Client: The target is antibiotic biosynthesis monooxygenase, with this sequence: MKKLGLLITVKAKKEKGDDVKAFLSNAVNLAREEKETITWYSFQIDESTFGIFDTFEDESGREAHLNGKIAKELMENAPELLAEEPSIKKIDVMSSK

The starting antibody Fv, numbered sequentially along each chain, is: VH: EVQLVESGGGLVQPGGSLRLSCAASEFFSPFTYESWVRQAPGKGLEWVSVILGTSNTYYADSVKGRFTISRDSSKNTLYLQMNSLRAEDTAVYYCARYDMVEDDDYWGQGTLVTVSS VL: DIQMTQPPSPLFASVGDRVTITCRASQSVGNKLAWYQQKPGKAPKLLIYKASTLASGVPSRFSGSGSETEFTLTISSLQPDDFATYYCQQNKRYPETFGQGTKVEIK

Here is the predicted structure of the unmutated complex.
């Protein structure tokens, strides 16, 4: 049952788009280790705009993800890779299939 | 609500050192920024330093090389190590936390540092 | 460093006045501009972030506008609780510099 989510959007610095793509493509391996993360998607909108959408059963799982390895790695690399702070939005999942 | 409490202020001679602490009621998170901001008596706010992630630190030019920001996750405490203190470092020092997820800003009450002969 | 310039203090006003405080950045900061309120002996309080977004719990008489280099904080009808010093701060680049502050005083 998917009840909560996170939407994270990032903007890569000029010439860093491929590095961000590689980071997010590989982050799925860390996501698979997160027992409370139900679904996890990384995505690309355009050359420099990327994101993560993921879901959790409850707040405990969402907090674990926010404090997890993916969040730590993203913020450690943010000054080098990202043009601005990530946008982070908590989501209530209305429907899914 | 996050509560922040500064300590470690006091009177110190020029050239001396002092370590400020900021105890937080909630653990550090990857999506929070921890900052020091100071205010000299009767003056405006001056940004001093920020820490984000495990090793990303930034400093105002006026303190670079003399001050070091750090944090200890096991003690849930932010630090400012101040060396080679000067009279112009006299100020109330605030710690602050910005939470990127909640878009919330939290400040401590401040601790006074006086650098005088 | 990005310099932030505010009007000189004090700015005299009466309860009920519409008060505007401007802030100019020496280079573009996009919408990365915050407004803080500070009363004597107290820590600053966030009023506005991202130039125009009202922080939680802040009365709706406060609003922010502008982008890039020119920003305005507006108090639509000044209340007694609003006599304070107001700072703008840019958070586009480190160091995240503040304006020098504008004190709103009773006329």
């Amino acid at each position: 049952m998917k009840k909560l989510g996170l939407l994270i959007t990032v903007k890569a610095k000029k010439e860093k788009g491929d590095d961000v793509k590689a980071f997010l493509s590989n982050a799925v391996n860390l996501a698979r280790e997160e027992k409370e993360t139900i679904t996890w998607y990384s995505f690309q909108i355009d050359e420099s705009t990327f994101g993560i959408f993921d879901t959790f059963e409850d707040e405990s799982g969402r907090e674990a993800h926010l404090n997890g390895k993916i969040a730590k790695e993203l913020m450690e690399n943010a000054p080098e890779l990202l043009a601005e702070e990530p946008s982070i939005k908590k989501i209530d999942v209305m429907s899914s299939k | 609500e996050v509560q922040l409490v500064e300590s470690g202020g006091g009177l110190v001679q020029p050239g001396g050192s002092l370590r400020l602490s900021c105890a937080a009621s909630e653990f550090f998170s990857p999506f929070t920024y921890e900052s020091w901001v100071r205010q000299a008596p009767g003056k405006g706010l001056e940004w001093v330093s920020v820490i984000l992630g495990t090793s990303n630190t930034y400093y105002a030019d006026s303190v670079k090389g003399r001050f070091t920001i750090s944090r200890d996750s096991s003690k849930n405490t932010l630090y400012l190590q101040m060396n080679s203190l000067r009279a112009e470092d006299t100020a109330v020092y605030y710690c602050a936390r910005y939470d990127m997820v909640e878009d919330d800003d939290y400040w401590g009450q401040g601790t006074l540092v006086t650098v005088s002969s | 460093d990005i310099q932030m310039t505010q009007p000189p203090s004090p700015l005299f006003a009466s309860v009920g006045d519409r008060v505007t405080i401007t802030c100019r950045a020496s280079q573009s900061v996009g919408n990365k501009l915050a407004w803080y309120q500070q009363k004597p002996g107290k820590a600053p309080k966030l009023l506005i972030y991202k130039a125009s977004t009202l922080a939680s719990g802040v009365p709706s008489r406060f609003s922010g506008s502008g982008s890039e280099t020119e920003f305005t904080l507006t108090i639509s009808s000044l209340q007694p609780d609003d006599f304070a010093t107001y700072y703008c701060q840019q958070n586009k680049r480190y160091p995240e510099t503040f304006g020098q502050g504008t004190k709103v005083e009773i006329k």

Consultant: Every structure and outcome here is a computed prediction, with no affinity measured.

Client: What happens with glycine in place of heavy-chain Ser55 and phenylalanine in place of Asn56?

Consultant: Predicted affinity decreases sharply. In CDR-H2, Ser55 hydrogen-bonds to target Glu76, while Asn56 bonds to the backbone of Met75 and Glu76 and rests against Pro79. Neither new side chain can form such bonds, which may explain why the model cannot place this candidate reliably.

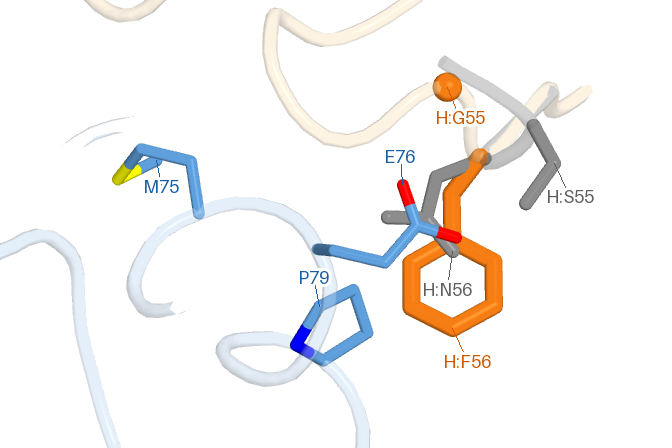
Heavy-chain Gly55 and Phe56 are overlaid on the earlier pose near target Met75, Glu76 and Pro79, with old side chains gray, new ones orange and the target blue. Throughout, dashed lines are the polar contacts of just the one model drawn; the discussion ignores those that don't recur across predictions.

Client: And leucine in place of heavy-chain Phe28, with glutamate in place of Asn56?

Consultant: The modelled interaction gets much weaker, with no dependable pose. Phe28 only grazes target Asn67. Glutamate lacks Asn56's hydrogen-bond donor and brings negative charge toward target Glu76, making it the likelier cause, though the mutations come together.

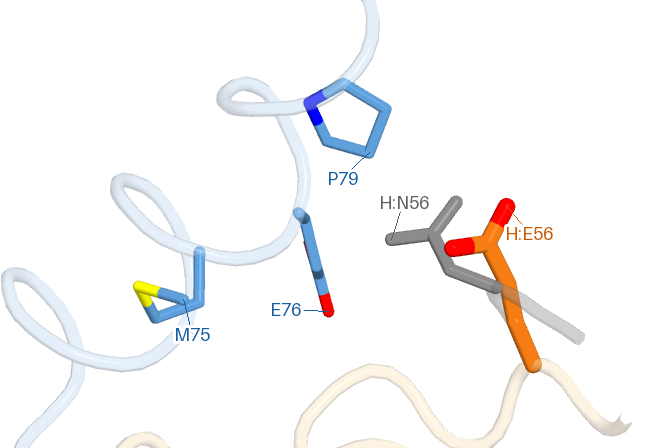
Glutamate in place of heavy-chain Asn56 appears with target Met75, Glu76 and Pro79.

Client: What about methionine in place of heavy-chain Phe31 and threonine in place of Val101?

Consultant: By the model, this candidate is far less likely to bind, and its position is uncertain. Phe31 in CDR-H1 nestles among target Leu66, Ala71, Leu74, Met75 and Ile88; Val101 in CDR-H3 lies against Ile88 and Lys90. A flexible chain and a polar hydroxyl probably suit these greasy surfaces less well.

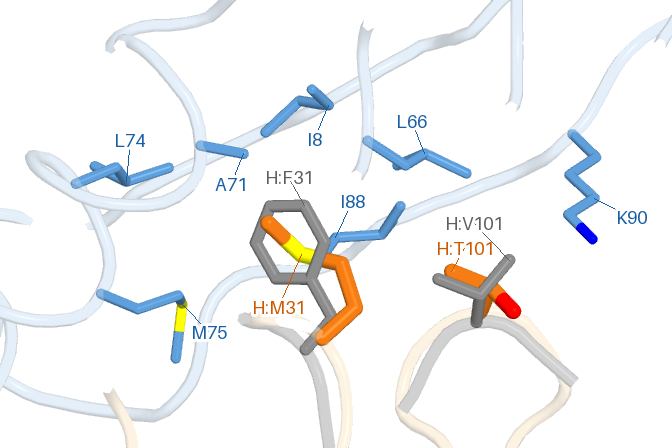
Heavy-chain Met31 and Thr101 appear with target residues including Leu66, Met75, Ile88 and Lys90.

Client: How does isoleucine in place of heavy-chain Tyr33 fare, with arginine in place of Tyr58?

Consultant: There is a large decrease in predicted affinity. Tyr33 skims target Met75 and Glu85, and isoleucine skims only Glu85. Arginine, like Tyr58, just reaches target Pro79. Such small contact changes leave the loss unexplained.

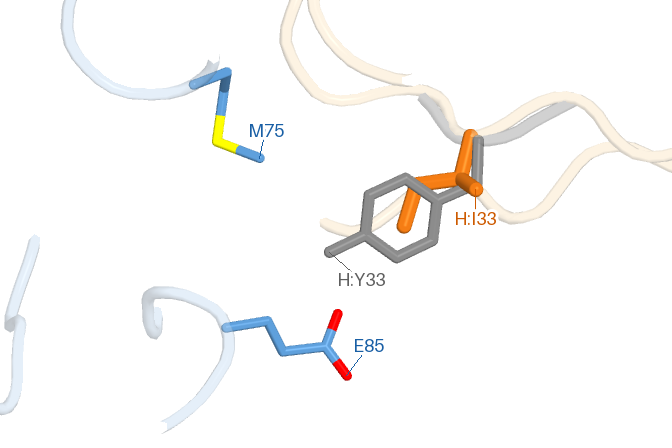
Isoleucine in place of heavy-chain Tyr33 is drawn with target Met75 and Glu85.

Client: Suppose we put aspartate in place of heavy-chain Pro30 and lysine in place of Tyr58?

Consultant: The modelled interaction gets far weaker. Aspartate keeps proline's packing on target Asn67, Ala71 and Lys72, adding a salt bridge to Lys72 and backbone hydrogen bonds with Leu66 and Asn67. Lysine still brushes Pro79. The contacts look richer, so they do not explain the result; losing the Tyr58 ring is one possibility.

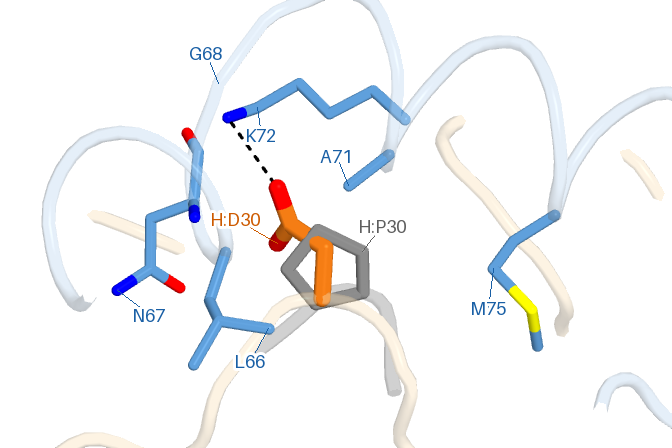
Aspartate in place of heavy-chain Pro30 appears with target Leu66, Asn67, Ala71 and Lys72.

Client: What about valine in place of heavy-chain Pro30 and serine in place of Thr32?

Consultant: Predicted affinity increases, and this candidate becomes the current lead. Valine retains proline's contacts, reaches target Met75 and makes a backbone hydrogen bond to Asn67, plausibly because it has the amide hydrogen that proline lacks. Ser32 grazes Met75, where threonine had no lasting contact, and heavy-chain Leu52 now packs on Met75 too. Better coverage of that methionine may help, but neither mutation can take sole credit.

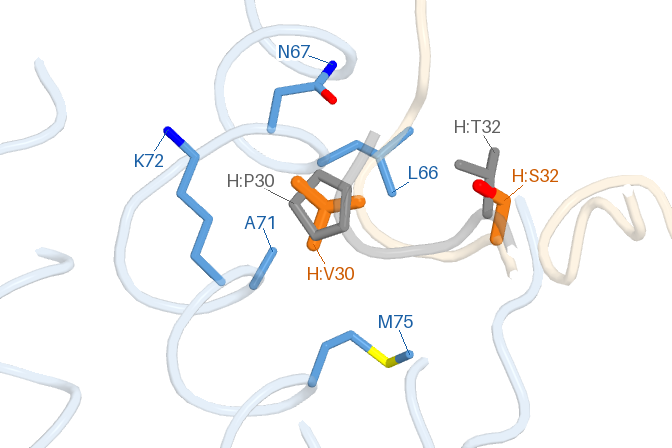
Heavy-chain Val30 and Ser32 appear with target Leu66, Asn67, Ala71, Lys72 and Met75.

Client: And proline in place of heavy-chain Ser29, with leucine in place of light-chain Lys32?

Consultant: The modelled interaction gets stronger, so both mutations join Val30 and Ser32 in the current lead. Proline, like serine, only brushes target Asn67. Leucine keeps lysine's packing on target Glu84 but gives up its salt bridge. The contacts do not explain the gain; proline might stiffen CDR-H1, and an exposed salt bridge may be worth little.

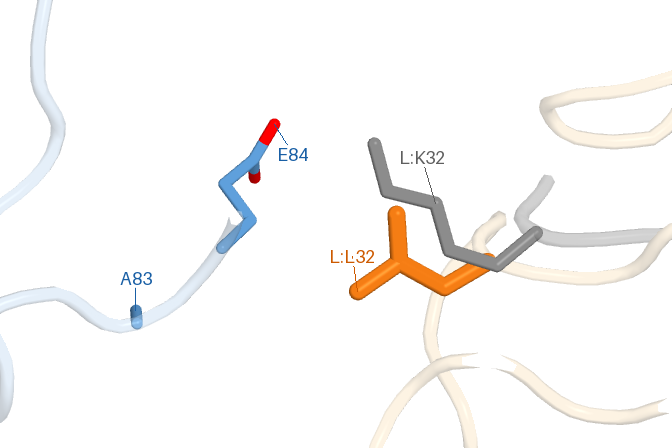
Leucine in place of light-chain Lys32 is drawn with target Ala83 and Glu84.

Client: What if we put proline back in place of heavy-chain Val30, with tyrosine in place of Leu52?

Consultant: This is less likely to bind than the current lead, by the model. Proline gains target Leu66 but loses Met75 and the backbone bond to Asn67, consistent with valine being useful. Tyrosine covers Met75 and Pro79 as leucine does. Heavy-chain Tyr33 gains a hydrogen bond to Glu85, but Tyr58 slips off Pro79 and light-chain Leu32 off Glu84.

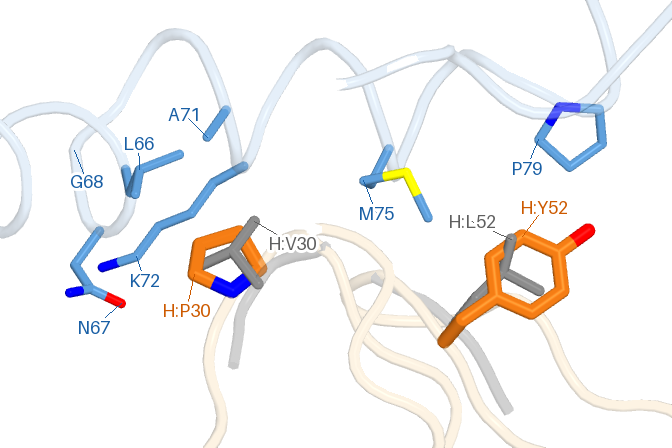
Heavy-chain Pro30 and Tyr52 appear with target residues including Asn67, Met75 and Pro79.

Client: How about leucine in place of heavy-chain Phe31 and serine in place of Asn56?

Consultant: Predicted affinity decreases steeply. In the current lead, Phe31 also reaches target Ile8. Leucine keeps Ala71, Met75 and Ile88 but loses Ile8, Leu66 and Leu74, apparently underfilling the pocket. Serine holds none of Asn56's contacts, and neighbouring Ser55 loses a hydrogen bond to target Glu76.

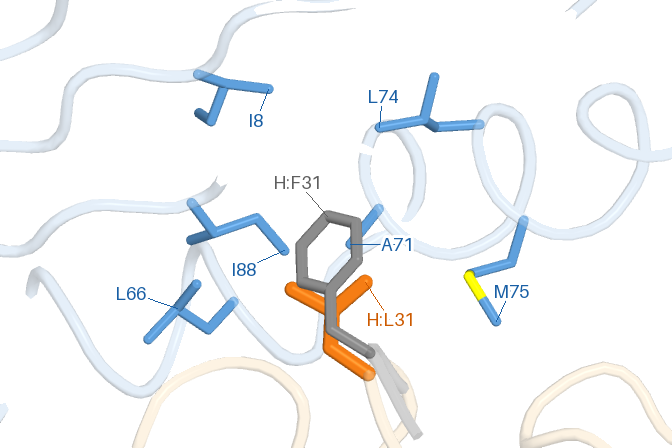
Leucine in place of heavy-chain Phe31 appears with target Ile8, Leu66, Ala71, Leu74, Met75 and Ile88.

Client: What does phenylalanine in place of heavy-chain Gly53 do, with methionine in place of Tyr58?

Consultant: The modelled interaction becomes much weaker, and no trustworthy pose emerges. Gly53 sits just beside target Met75 and Glu76, where a ring may have no room. The Tyr58 ring, which packs on Pro79 in the current lead, is also gone.

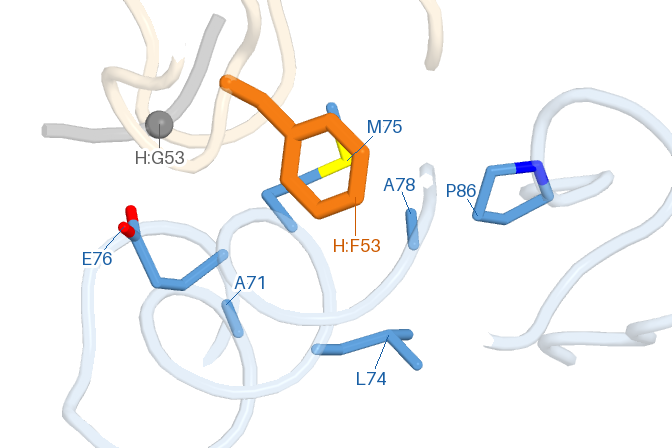
Phenylalanine in place of heavy-chain Gly53 is overlaid on the earlier pose near target Leu74, Met75 and Glu76.

Client: And glutamate in place of heavy-chain Val30, with arginine in place of Ser55?

Consultant: Predicted affinity decreases. Glutamate forms a salt bridge with target Lys72, and arginine swaps serine's hydrogen bonds to Glu76 for another. However, target Met75 loses its packing with heavy-chain positions 30 and 52 and its backbone bond with Asn56. Charge pairing seems a poor trade for that close fit.

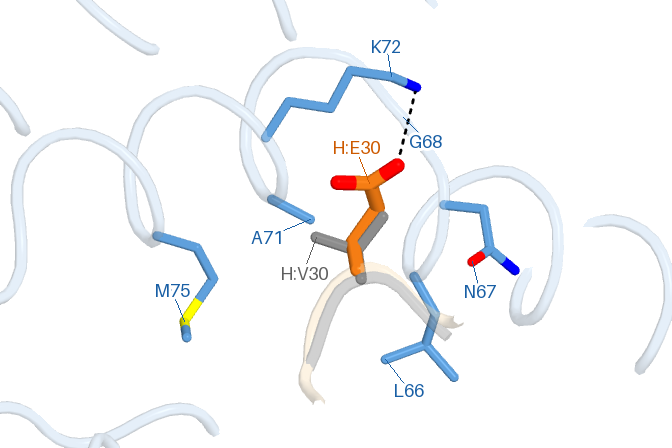
Glutamate in place of heavy-chain Val30 is drawn with target Asn67, Ala71, Lys72 and Met75.

Client: What about leucine in place of heavy-chain Phe31 and phenylalanine in place of Tyr58?

Consultant: The model makes this less likely to bind. Leucine again misses target Ile8, Leu66 and Leu74, and heavy-chain Val30 leaves Met75. Phenylalanine preserves the packing on Pro79. The loss is milder than with the earlier Tyr58 replacements, perhaps because a ring remains, though the accompanying mutations differ.

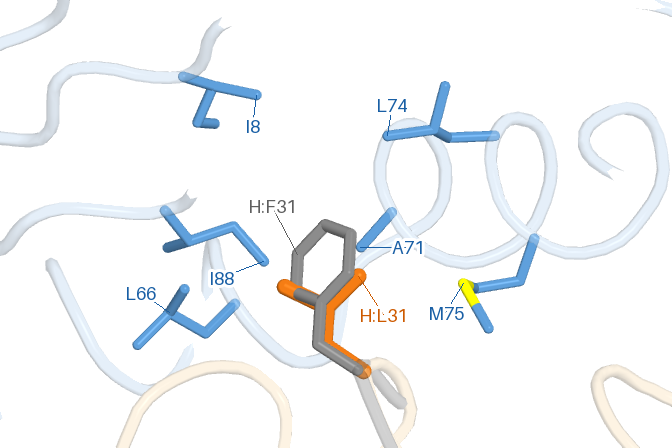
Leucine in place of heavy-chain Phe31 sits with target Ile8, Leu66, Ala71, Leu74, Met75 and Ile88.

Client: And leucine in place of heavy-chain Phe31, with valine in place of Ser55?

Consultant: Predicted affinity decreases by a wide margin. Leucine leaves the same pocket residues uncovered. Valine has no hydroxyl and only grazes target Glu76, while heavy-chain Thr54 loses its backbone bond to that residue. Disturbing this polar network probably compounds the poorer packing.

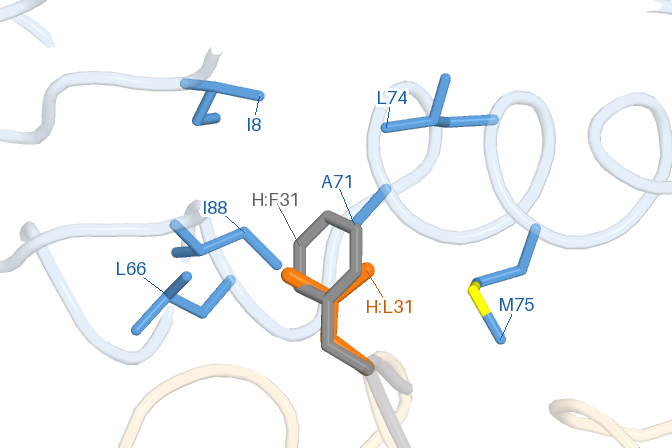
Target Ile8, Leu66, Ala71, Leu74, Met75 and Ile88 are drawn with leucine in place of heavy-chain Phe31.

Client: How does histidine in place of heavy-chain Ser55 do, with leucine in place of Tyr58?

Consultant: The modelled interaction gets far weaker. Histidine keeps the backbone bond to target Glu76 but not serine's side-chain bond, and leucine loses Pro79. Light-chain Lys50 also ends up near target Lys89, where the like charges may repel.

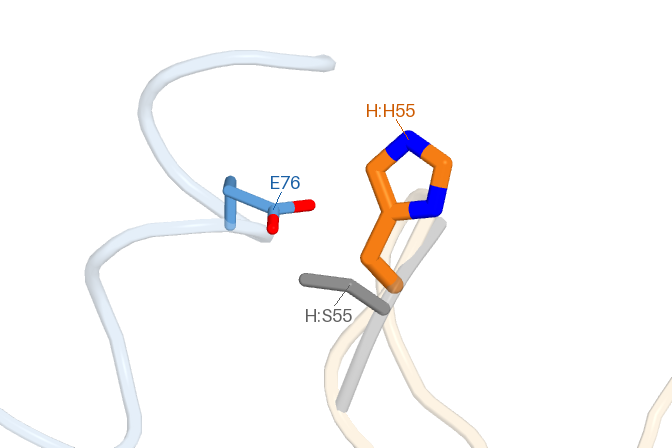
Histidine in place of heavy-chain Ser55 appears with target Glu76.

Client: What about arginine in place of heavy-chain Ser32 and phenylalanine in place of Tyr33?

Consultant: This candidate is much less likely to bind, by the model. Position 32 still skims target Met75, and position 33 still packs on Glu85. Yet heavy-chain Val30 and Ser55 lose their backbone bonds to Asn67 and Glu76, respectively. Bulky arginine or the missing hydroxyl may unsettle the loops, but the contacts cannot say which.

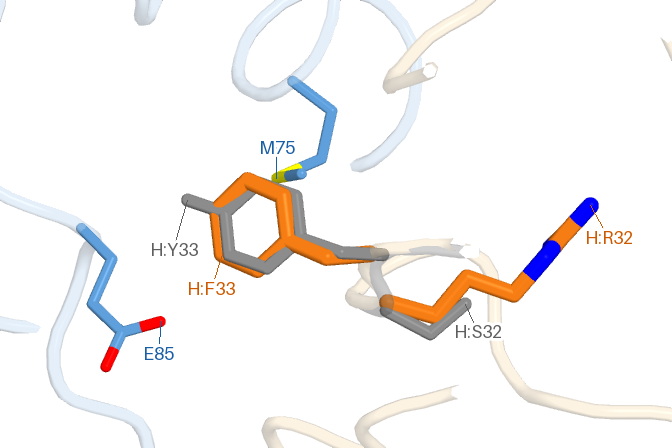
Heavy-chain Arg32 and Phe33 appear with target Met75 and Glu85.

Client: And leucine in place of heavy-chain Tyr58, with aspartate in place of Glu102?

Consultant: Predicted affinity decreases greatly. Leucine again loses target Pro79. Aspartate keeps glutamate's charge but not its salt bridge to Lys90, presumably being too short, and heavy-chain Met100 comes away from Pro86.

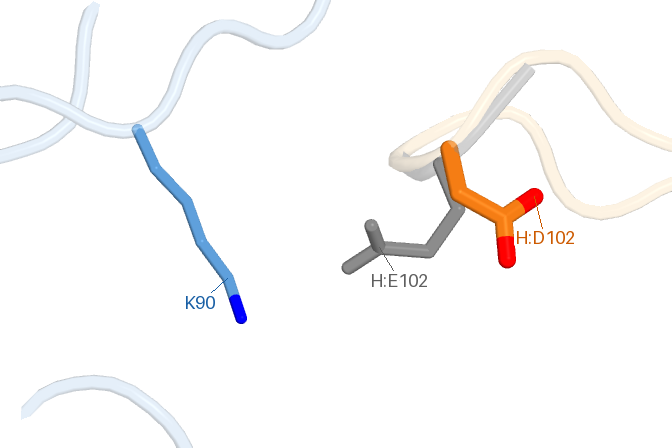
Aspartate in place of heavy-chain Glu102 is drawn with target Lys90.

Client: Which design comes out best overall?

Consultant: The one carrying heavy-chain Pro29, Val30 and Ser32 with light-chain Leu32. Its modelled interface is confident, and its predicted binding is much stronger than the starting antibody's.

Its sequence is: VH: EVQLVESGGGLVQPGGSLRLSCAASEFFPVFSYESWVRQAPGKGLEWVSVILGTSNTYYADSVKGRFTISRDSSKNTLYLQMNSLRAEDTAVYYCARYDMVEDDDYWGQGTLVTVSS VL: DIQMTQPPSPLFASVGDRVTITCRASQSVGNLLAWYQQKPGKAPKLLIYKASTLASGVPSRFSGSGSETEFTLTISSLQPDDFATYYCQQNKRYPETFGQGTKVEIK

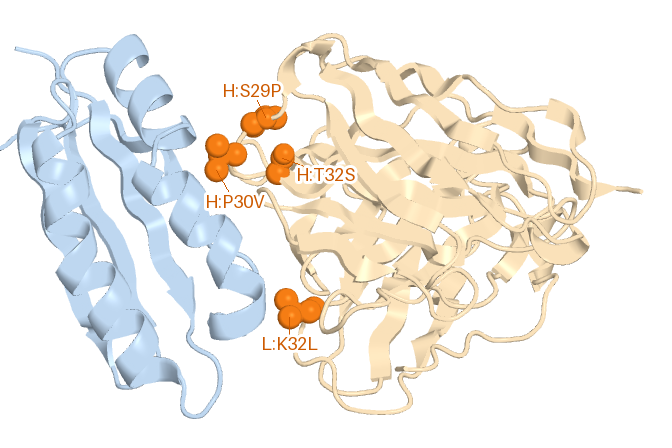
The final complex shows the target in pale blue, the antibody in pale orange and the mutated side chains as orange spheres.

Client: So what does this target want from a binder?

Consultant: The predictions favor close nonpolar packing around target Met75, edged by hydrogen bonds, though paired mutations make each preference an inference. On the heavy chain, that means an aromatic ring at 31 for the pocket lined by target Ile8, Leu66 and Leu74, with valine at 30 and leucine at 52 covering Met75. Small polar Thr54, Ser55 and Asn56 hold target Glu76 and the adjacent backbone, and a ring at 58 rests on Pro79. Met100 and Val101 cover target Ile88, while Glu102 and Asp103 pair with Lys90 and Lys89. Light-chain position 32 accepts a nonpolar side chain against target Glu84.

The predictions argue against replacing heavy-chain Phe31, Tyr33, Ser55, Asn56 or Tyr58, adding bulk at 32 or 53, shortening Glu102, or trading a snug fit for new salt bridges.